The target is a GntR family transcriptional regulator from Neisseria, possibly a single domain of it.

Target sequence: MKEFPDLEKRLIMLEVAVQDLEDRSLADSFVLSWLLQRITRQEPTSIEQVRSFLQAQAKTFEPDSVQREHLESLLELVESAQELA

Starting nanobody, numbered sequentially along the chain: QVQLQESGGGLVAAGGSLRLSCAASGNTDNIFVMGWYRQAPGKERELVASIAGIRNTNYADSVKGRFTISRDNAKNTVYLAMASLKPEDTAVYYCAAASYYIPGRLRGREEYYQYWGQGTQVTVSS

Predicted starting complex, target first:
């Protein structure tokens, strides 16, 4: 019975942990966005190599995997930066 | 520092159409993501649509197929074309922007957007 009263506390702690991880992921995106926009404007060949590398890495994972989803999100970032260049 | 200014709100009959505009001014060279939020009376503000770059769009389920977000990067302006409007779409619509990429699944997190407009009222009469 006492283990079940702790379930609500565990859910709150998990929500906080997920929030923390998402905040860290966003902070990484801040730096990547800045760098990739700069590279796109100054070294267009280099940005195309980054795009090709990410495409290749994504293919090594199953279509439904978390790893592939994340690599595809990074591809979206790179492609969005190219569109804004 | 970026300033966002919405326009195009107003009163429209159910089934009608409106087009909202949001013009960005100031240091706009680094605006990566732009989007539209709305807040109906007594409800929390919610994401309606977002765009990263020119083609990476995301929509709330309640507006898919009726609303279209688009971006004119040369004018630093984002648009929301709203069709088949319903009384439930009545809200203050806010433009939001960030200078970094926000993954689609996180675009509903309003604390991730750096800049906000003052809002424009859309009222859909039945």
């Amino acid at each position: 019975m006492k283990e079940f009263p702790d379930l609500e506390k565990r859910l709150i702690m998990l929500e906080v942990a997920v929030q923390d991880l998402e905040d860290r992921s966003l902070a990484d995106s801040f730096v990547l966005s800045w760098l990739l926009q700069r590279i796109t404007r100054q070294e267009p060949t280099s940005i195309e190599q980054v795009r090709s590398f990410l495409q290749a890495q994504a293919k090594t994972f199953e279509p439904d995997s978390v790893q592939r989803e994340h690599l595809e999100s990074l591809l979206e970032l790179v492609e969005s930066a190219q569109e804004l260049a | 520092q970026v300033q966002l200014q919405e326009s195009g709100g107003g009163l429209v009959a159910a089934g009608g159409s409106l087009r909202l505009s949001c013009a960005a001014s100031g240091n706009t060279d680094n605006i990566f993501v732009m989007g539209w939020y709305r807040q109906a009376p007594g409800k929390e503000r919610e994401l309606v649509a977002s765009i990263a770059g020119i083609r990476n769009t995301n929509y709330a389920d309640s507006v898919k197929g009726r609303f279209t977000i688009s971006r004119d990067n040369a004018k630093n302006t984002v648009y929301l074309a709203m069709a088949s409007l319903k009384p439930e779409d009545t809200a203050v619509y806010y433009c939001a922007a960030a200078s970094y990429y926000i993954p689609g699944r996180l675009r509903g997190r309003e604390e991730y957007y750096q800049y906000w407009g003052q809002g424009t009222q859309v009222t859909v009469s039945s």

Every structure and every binding outcome described here is a computer prediction, and nothing has been measured.

The first mutant is Val33Thr/Tyr101Phe/Glu111Arg, with one change in CDR1 and two in CDR3. It is more likely to bind than the starting design, by the model, and becomes the parent. Residue 33 has no steady contact with the target before or after. At 101, tyrosine hydrogen-bonds to target Glu76 and lies against Glu76 and Leu77; phenylalanine gives up that hydrogen bond but keeps the contact, along with the backbone hydrogen bonds to Ser29 and Ser33. Binder Glu111 only grazes Gln19, whereas Arg111 rests on it and forms a salt bridge with Asp23. Elsewhere, Phe32 loses Leu77 and Arg109 loses its hydrogen bond to Gln19. Replacing an acidic residue with a basic one beside an acidic target residue probably helps, but the three changes arrive together and their shares cannot be separated.

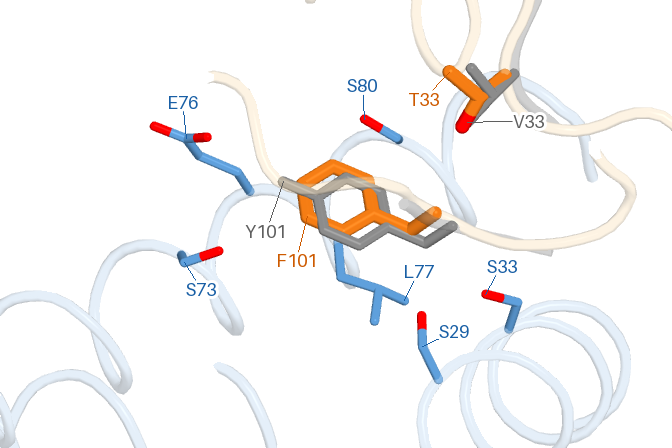
Close-up of Tyr101Phe and Val33Thr, with the old side chains in gray, the new ones in orange, and target residues including Ser29, Ser33, Glu76 and Leu77 in blue. Throughout, dashed lines are the polar contacts of just the one model drawn; the text counts only contacts that most of the models share.

The next mutant, Phe101His, returns to the same CDR3 position. It ranks lower than the parent, which stays. The listed contacts are identical: histidine keeps the backbone hydrogen bonds to Ser29 and Ser33 and still touches Glu76 and Leu77. The contacts therefore do not explain the loss; one possible reason is that histidine is more polar than phenylalanine and so a poorer partner for Leu77.

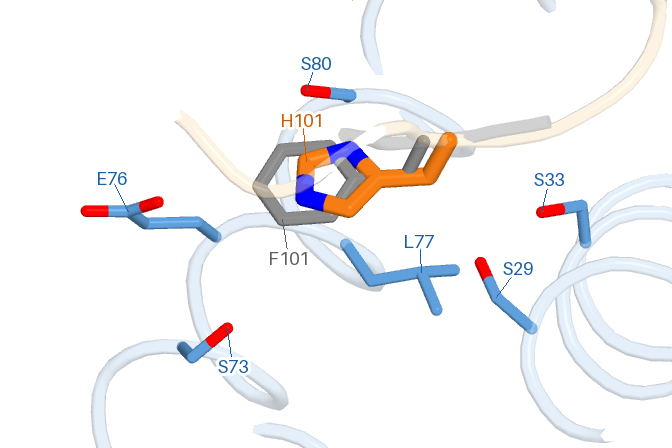
Close-up of Phe101His, drawn with target residues including Ser29, Ser33, Glu76 and Leu77.

Phe32Thr alters CDR1. This mutant is inferior to the parent by the score and is set aside. Phe32 spreads over target Ser33, Gln37, Ser80, Ala81 and Leu84, while threonine reaches only Leu84. Binder Asn73 picks up a contact with Leu84, which does not make up the difference. Threonine is presumably too small to cover the surface that the aromatic ring covers.

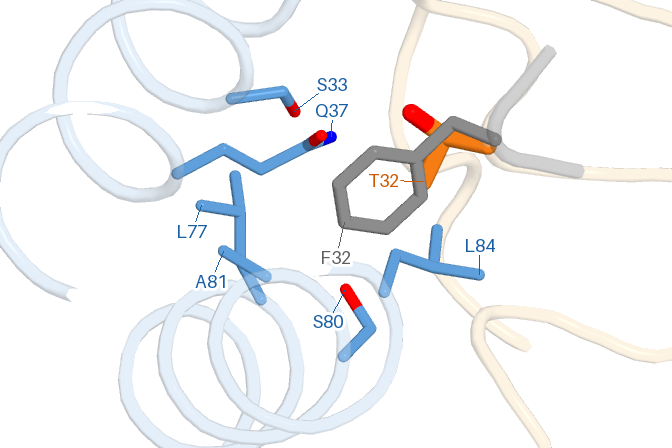
Close-up of Phe32Thr, with target residues Ser33, Gln37, Leu77, Ser80, Ala81 and Leu84.

Ile54Leu/Gly104Lys pairs a change in CDR2 with one in CDR3. The mutant ranks higher than the parent and replaces it. Residue 54 keeps its backbone hydrogen bond to Glu83 and its contact there, and leucine also reaches Leu84. Gly104 has no steady contact, and Lys104 comes only marginally near Glu76, against which binder Asn56 now rests. The added contact between two leucines is a plausible gain, as is a positive charge near Glu76, but the pair is never split.

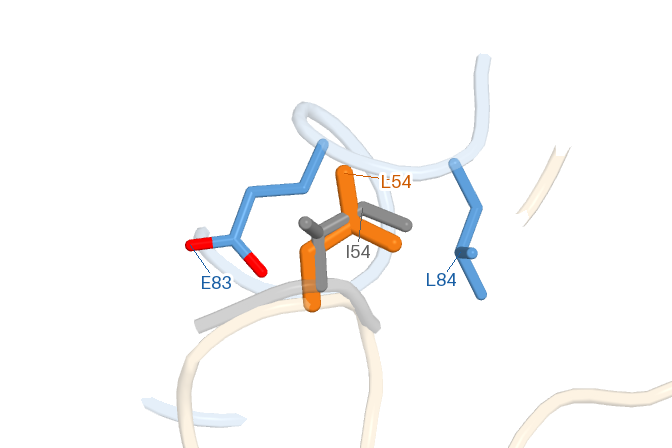
Close-up of Ile54Leu, with target residues Glu83 and Leu84.

Tyr112Lys, late in CDR3, gives a mutant that the model scores about level with the parent, so the parent is kept. Tyr112 hydrogen-bonds to Asp23 and lies against Leu26. Lysine keeps the Leu26 contact and forms salt bridges with both Glu22 and Asp23. Meanwhile the neighboring Arg111 comes away from Gln19, though small contacts appear from Ser99 to Phe30 and from Tyr100 to Ser29. The new charge pairing may simply be offset by what the tyrosine and Arg111 give up.

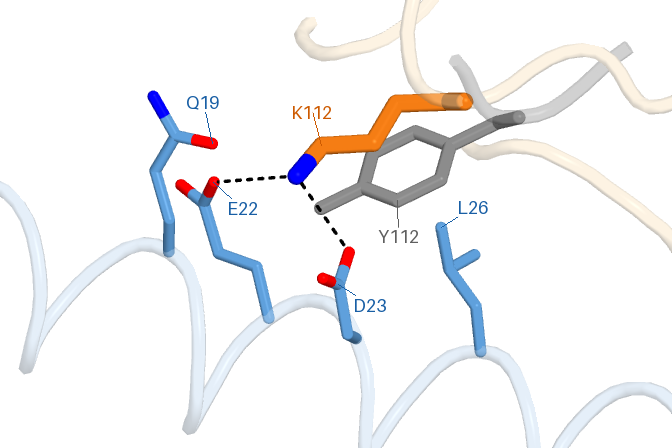
Close-up of Tyr112Lys, with target residues Gln19, Glu22, Asp23 and Leu26.

Tyr100Asp/Pro103Arg/Tyr112Trp makes three changes within CDR3. By the model, this mutant is less likely to bind than the parent, and it is not carried forward. Tyr100 sits on Leu26 and Phe30; aspartate loses Leu26 and gains a hydrogen bond and contact at Ser29. Pro103 only brushes Leu26 and Ser73, while arginine hydrogen-bonds to His70. Trp112 touches Glu22, Ser25, Leu26 and Ser29, and exchanges the hydrogen bond to Asp23 for one to Glu22. Leu106 loses Glu22 and Asn56 loses Glu76. So many contacts are exchanged that no single change can be blamed.

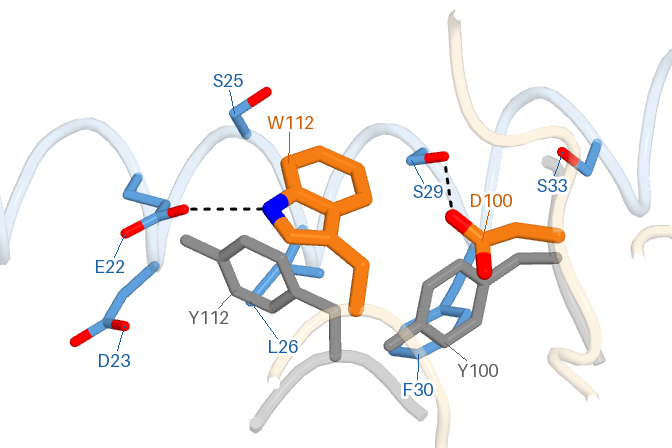
Close-up of Tyr112Trp and Tyr100Asp, with target residues including Glu22, Asp23, Leu26, Ser29 and Phe30.

Gly53Thr/Arg55Asn/Tyr112Thr makes two changes in CDR2 and one in CDR3. The mutant ranks below the parent, which remains. Gly53 lightly touches Ser80, Glu83 and Leu84; threonine makes fuller contact with all three and a hydrogen bond to Glu83. Arg55, however, gives up its salt bridge and backbone hydrogen bond to Glu83, and asparagine offers one hydrogen bond instead. Thr112 keeps Leu26 but not the hydrogen bond to Asp23, and Leu54 loses all its contacts with Glu83 and Leu84. An uncharged residue at 55 can no longer pair with Glu83, which may contribute.

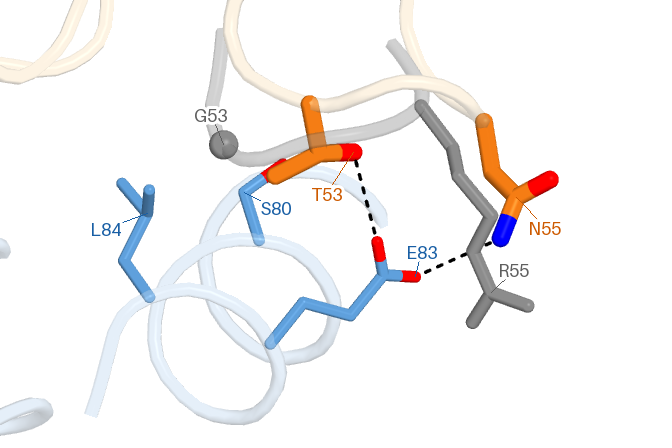
Close-up of Gly53Thr and Arg55Asn, with target residues Ser80, Glu83 and Leu84.

Ser99Gly is a single change near the start of CDR3. Its mutant and the parent are nearly tied, and the parent stays. The serine makes only marginal contact with Phe30 and Ser33; glycine keeps just the faint touch on Ser33, and Leu54 drops its contact with Leu84. With so little resting on the serine side chain, a small effect is unsurprising.

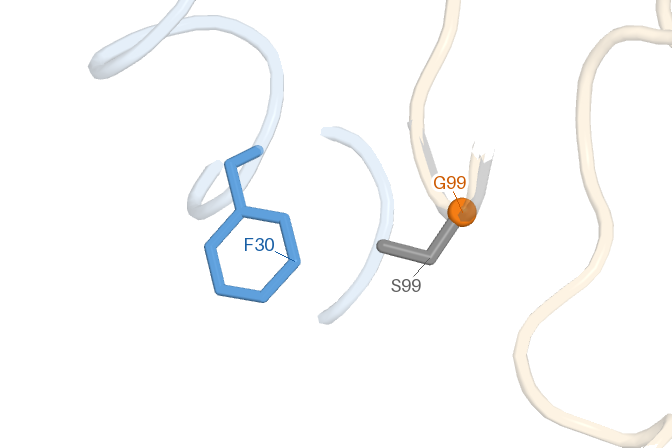
Close-up of Ser99Gly, with target residue Phe30.

One residue along, Tyr100Val produces a mutant that is far inferior to the parent by the score, and the parent is retained. Tyr100 covers Leu26 and Phe30. Valine still meets Phe30, and Ser29 too, but not Leu26. Leu106 also loses Glu22, and Tyr112 its hydrogen bond to Asp23. Valine is probably too short to span the same surface.

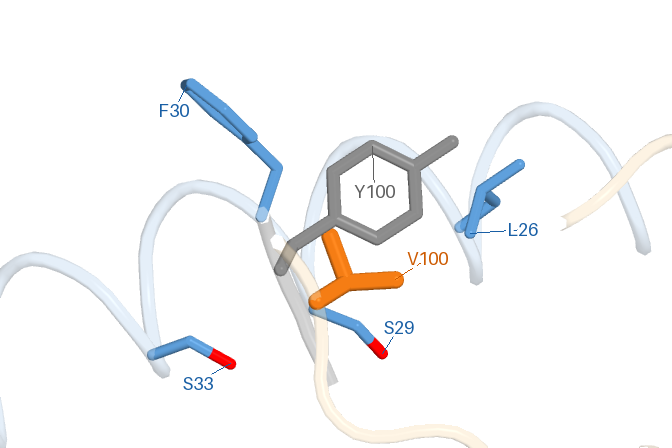
Close-up of Tyr100Val, with target residues Leu26, Ser29, Phe30 and Ser33.

Ala52His/Arg109Ile joins a CDR2 change to one in CDR3. The mutant ranks lower, leaving the parent in place. Ala52 hardly meets Ser80 and Glu83; with histidine there, the backbone at 52 hydrogen-bonds to Ser80. Arg109 forms a salt bridge with Glu22, while isoleucine merely skims it. New contacts, including a salt bridge from Arg105 to Glu69, do not rescue the score. Losing a charge opposite Glu22 is a likely cost, although the histidine cannot be cleared.

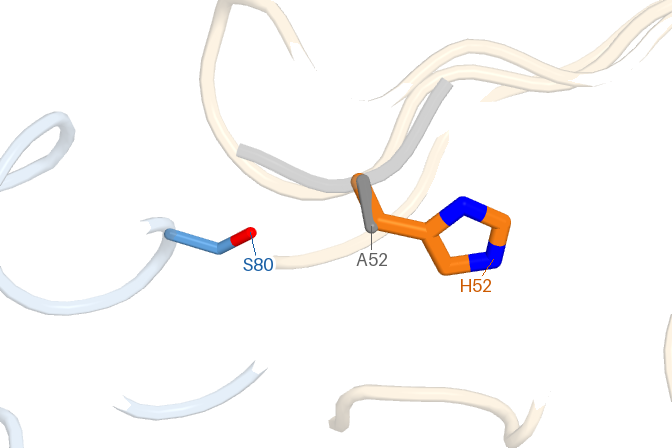
Close-up of Ala52His, with target residue Ser80.

Ser99Asp revisits position 99. This mutant is superior to the parent by the score and takes its place. The contacts give no reason: aspartate, like serine, only lightly touches Phe30 and Ser33, and nothing else in the interface is seen to change.

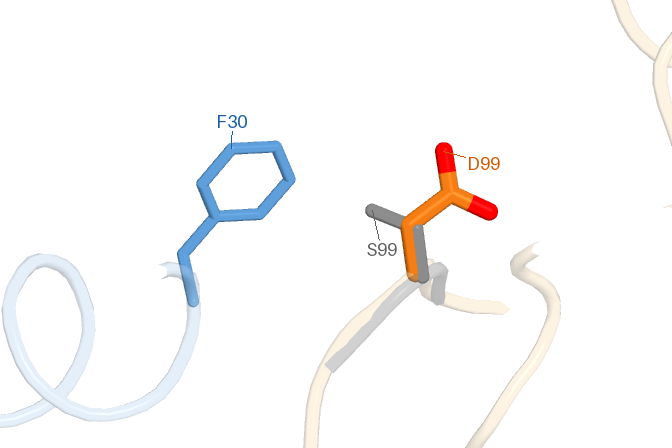
Close-up of Ser99Asp, with target residue Phe30.

Phe32Gln/Phe101Trp/Arg105Met changes one residue in CDR1 and two in CDR3. The model puts the mutant far below the parent, which is kept. Gln32 holds on to Leu84 alone out of the five residues Phe32 covers. Trp101 lies against Leu77 and Ser80, but loses Glu76 and the backbone hydrogen bonds to Ser29 and Ser33. Arg105 only grazes Glu69, and Met105 has no steady contact. Leu54 also releases Glu83 and Leu84. A polar side chain at 32 and a bulkier one at 101 both look costly, but they are not tested apart here.

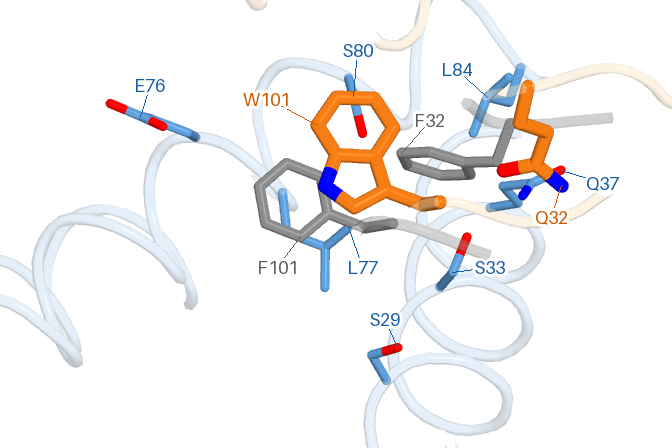
Close-up of Phe101Trp and Phe32Gln, with target residues including Ser29, Ser33, Gln37, Leu77 and Leu84.

Gly53Val/Phe101Tyr/Ile102Val spans CDR2 and CDR3. It too gives a mutant much less likely to bind than the parent, by the model, and the parent stands. Val53 makes firmer contact with Ser80, Glu83 and Leu84 than glycine does. Tyr101 recovers a hydrogen bond to Glu76 and keeps the other contacts of Phe101, and Val102 still meets Leu26. Against this, Arg55 loses its backbone hydrogen bond and its contact with Glu83, and Leu54 loses Leu84. Bulk at 53 may disturb its neighbors in CDR2, though the other two changes could also contribute.

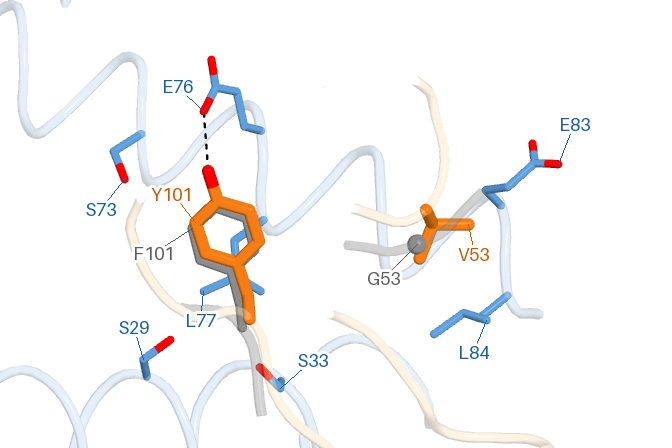
Close-up of Phe101Tyr and Gly53Val, with target residues including Ser29, Ser33, Glu76, Leu77, Glu83 and Leu84.

Phe32Arg tests a charged residue in CDR1. The mutant ranks far lower and the parent is unchanged. Arginine touches Ser33 and hydrogen-bonds to Gln37, but leaves Ser80, Ala81 and Leu84. Phe101 loses its backbone hydrogen bond to Ser33, and both Ile102 and Pro103 come off Leu26. A charged side chain is probably a poor substitute for an aromatic ring beside Ala81 and Leu84.

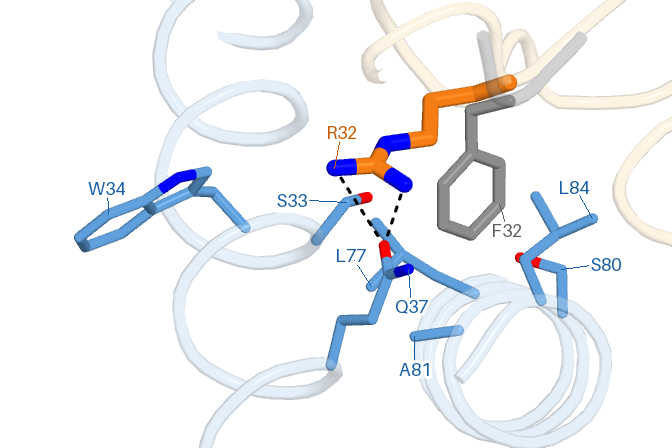
Close-up of Phe32Arg, with target residues including Ser33, Gln37, Ser80, Ala81 and Leu84.

Asp99Gly/Pro103Arg/Leu106Phe again makes three changes in CDR3. By the score the mutant is greatly inferior to the parent, which carries on. Gly99 barely meets Phe30. Pro103 rests on Leu26, whereas Arg103 finds no steady contact. Phe106 stays against Glu22, as Leu106 does. Tyr100 leaves Leu26, Arg55 loses its backbone hydrogen bond to Glu83, and Asn56 loses Glu76. Weaker cover of the greasy Leu26 is a reasonable suspect, but the changes are not separated.

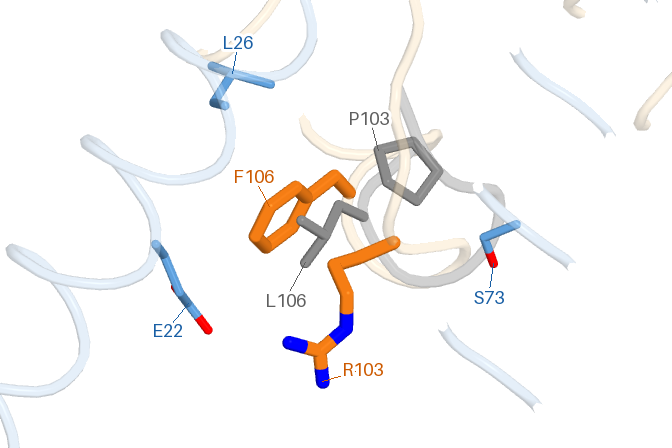
Close-up of Leu106Phe and Pro103Arg, with target residues Glu22, Leu26 and Ser73.

Tyr100Arg places a basic residue in the middle of CDR3. The mutant ranks above the parent and becomes the new one. Tyr100 lies against Leu26, Ser29 and Phe30. Arginine keeps Leu26 and Phe30, and its side chain adds a hydrogen bond to the backbone of Leu26; Tyr112 gains one to the backbone of Asp23. Arginine seems long enough to preserve most of the cover while adding a polar bond.

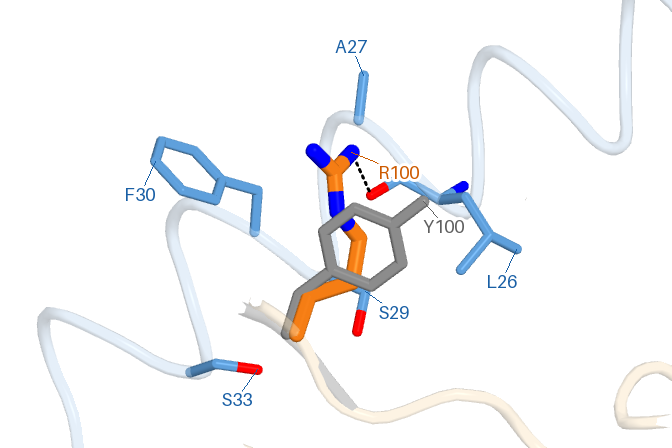
Close-up of Tyr100Arg, with target residues Leu26, Ala27, Ser29, Phe30 and Ser33.

Gly53Lys puts a long side chain in CDR2. It yields a mutant far less likely to bind, by the model, so the parent remains. Gly53 lightly touches Ser80, Glu83 and Leu84; Lys53 has no steady contact, and the whole binder shifts on the target. Phe32 loses Ser33, Gln37 and Ala81, while Leu54, Phe101 and Lys104 find new contacts at Glu79 and Ser73. Lysine is probably too large for this spot, despite the nearby acidic Glu83.

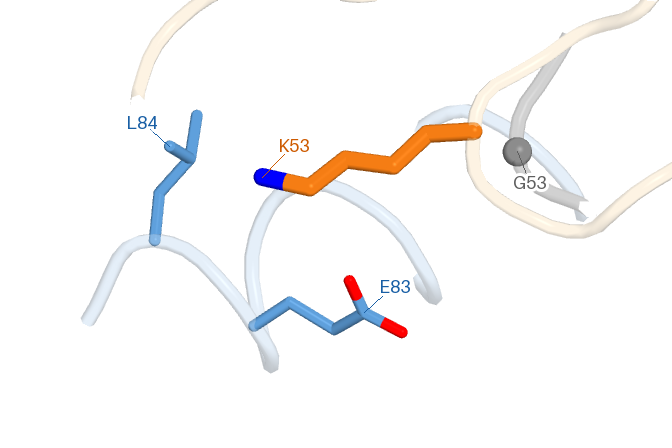
Close-up of Gly53Lys, with the old binder laid onto the new pose and target residues Glu83 and Leu84.

Arg105Gly removes a charged side chain from CDR3. The mutant scores about the same as the parent, and the parent is kept. Arg105 forms a salt bridge with Glu22, and glycine has no steady contact. Arg109 still pairs with Glu22, which may be why the loss matters so little.

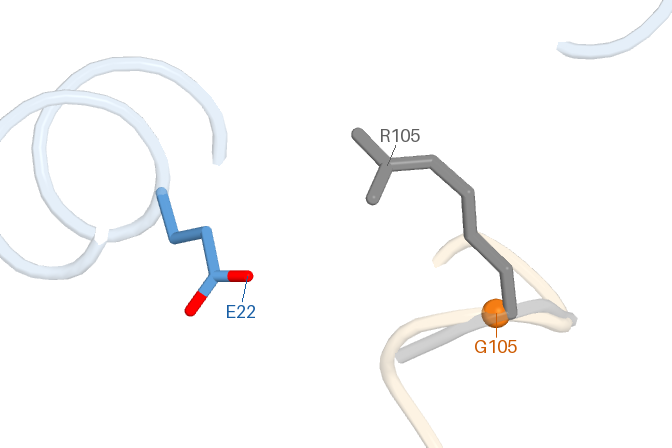
Close-up of Arg105Gly, with target residue Glu22.

Gly53Thr now appears on its own. The mutant ranks far below the parent, which again stays. Threonine gains contact with Ser80 and Glu83 and a hydrogen bond to Glu83, and Arg111 forms a salt bridge with Glu22. Yet Phe32 loses Ser33, Gln37 and Ser80. Even a modest side chain at 53 appears to cost more at Phe32 than it earns locally.

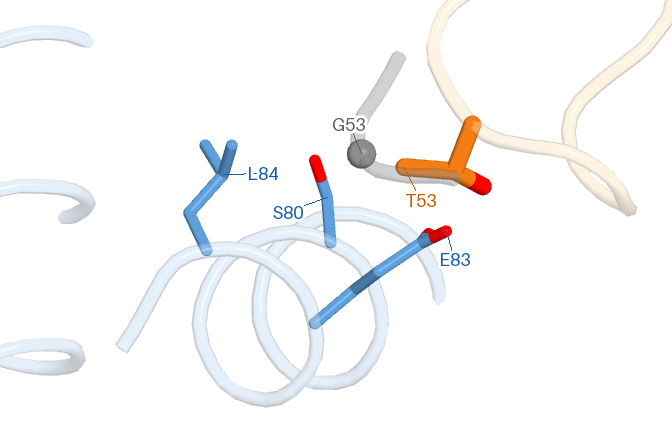
Close-up of Gly53Thr, with target residues Ser80, Glu83 and Leu84.

The best design overall is therefore the Tyr100Arg mutant, which ranks far above the starting nanobody and carries seven changes: Val33Thr, Ile54Leu, Ser99Asp, Tyr100Arg, Tyr101Phe, Gly104Lys and Glu111Arg.

Final design: QVQLQESGGGLVAAGGSLRLSCAASGNTDNIFTMGWYRQAPGKERELVASIAGLRNTNYADSVKGRFTISRDNAKNTVYLAMASLKPEDTAVYYCAAADRFIPKRLRGRERYYQYWGQGTQVTVSS

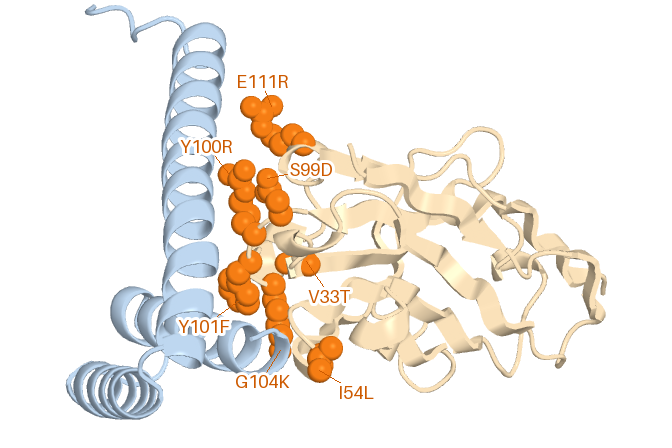
The whole final complex, with the target in pale blue, the binder in pale orange, and the side chains that differ from the start as orange spheres.

For this target, the predictions favor an aromatic anchor in CDR1, a compact CDR2 and a basic CDR3. Position 32 wants phenylalanine, which covers Ser33, Gln37, Ser80, Ala81 and Leu84; threonine and arginine each lose alone, and glutamine loses in company. Position 101 also favors phenylalanine, set against Glu76 and Leu77. Histidine is worse there by itself, while tryptophan and a return to tyrosine fail only alongside other changes.

Glycine should stay at 53. Threonine and lysine are each far worse alone, and valine sits in a losing group, so extra contacts made there are a poor guide. Beside it, Leu54 and Arg55 meet Glu83, though leucine's advantage over isoleucine is never isolated from Lys104.

In CDR3, position 100 needs reach: arginine outranks tyrosine, and valine is far worse. Basic residues suit the acidic patch of Glu22 and Asp23, where Arg109 and Arg111 form salt bridges, but neither is tested alone. More charge is not always better, since Arg105 appears dispensable and lysine at 112 only matches tyrosine. Aspartate at 99 is favored for reasons the contacts do not show. Pro103 and Leu106 are safest left alone, as their replacements appear only in losing combinations.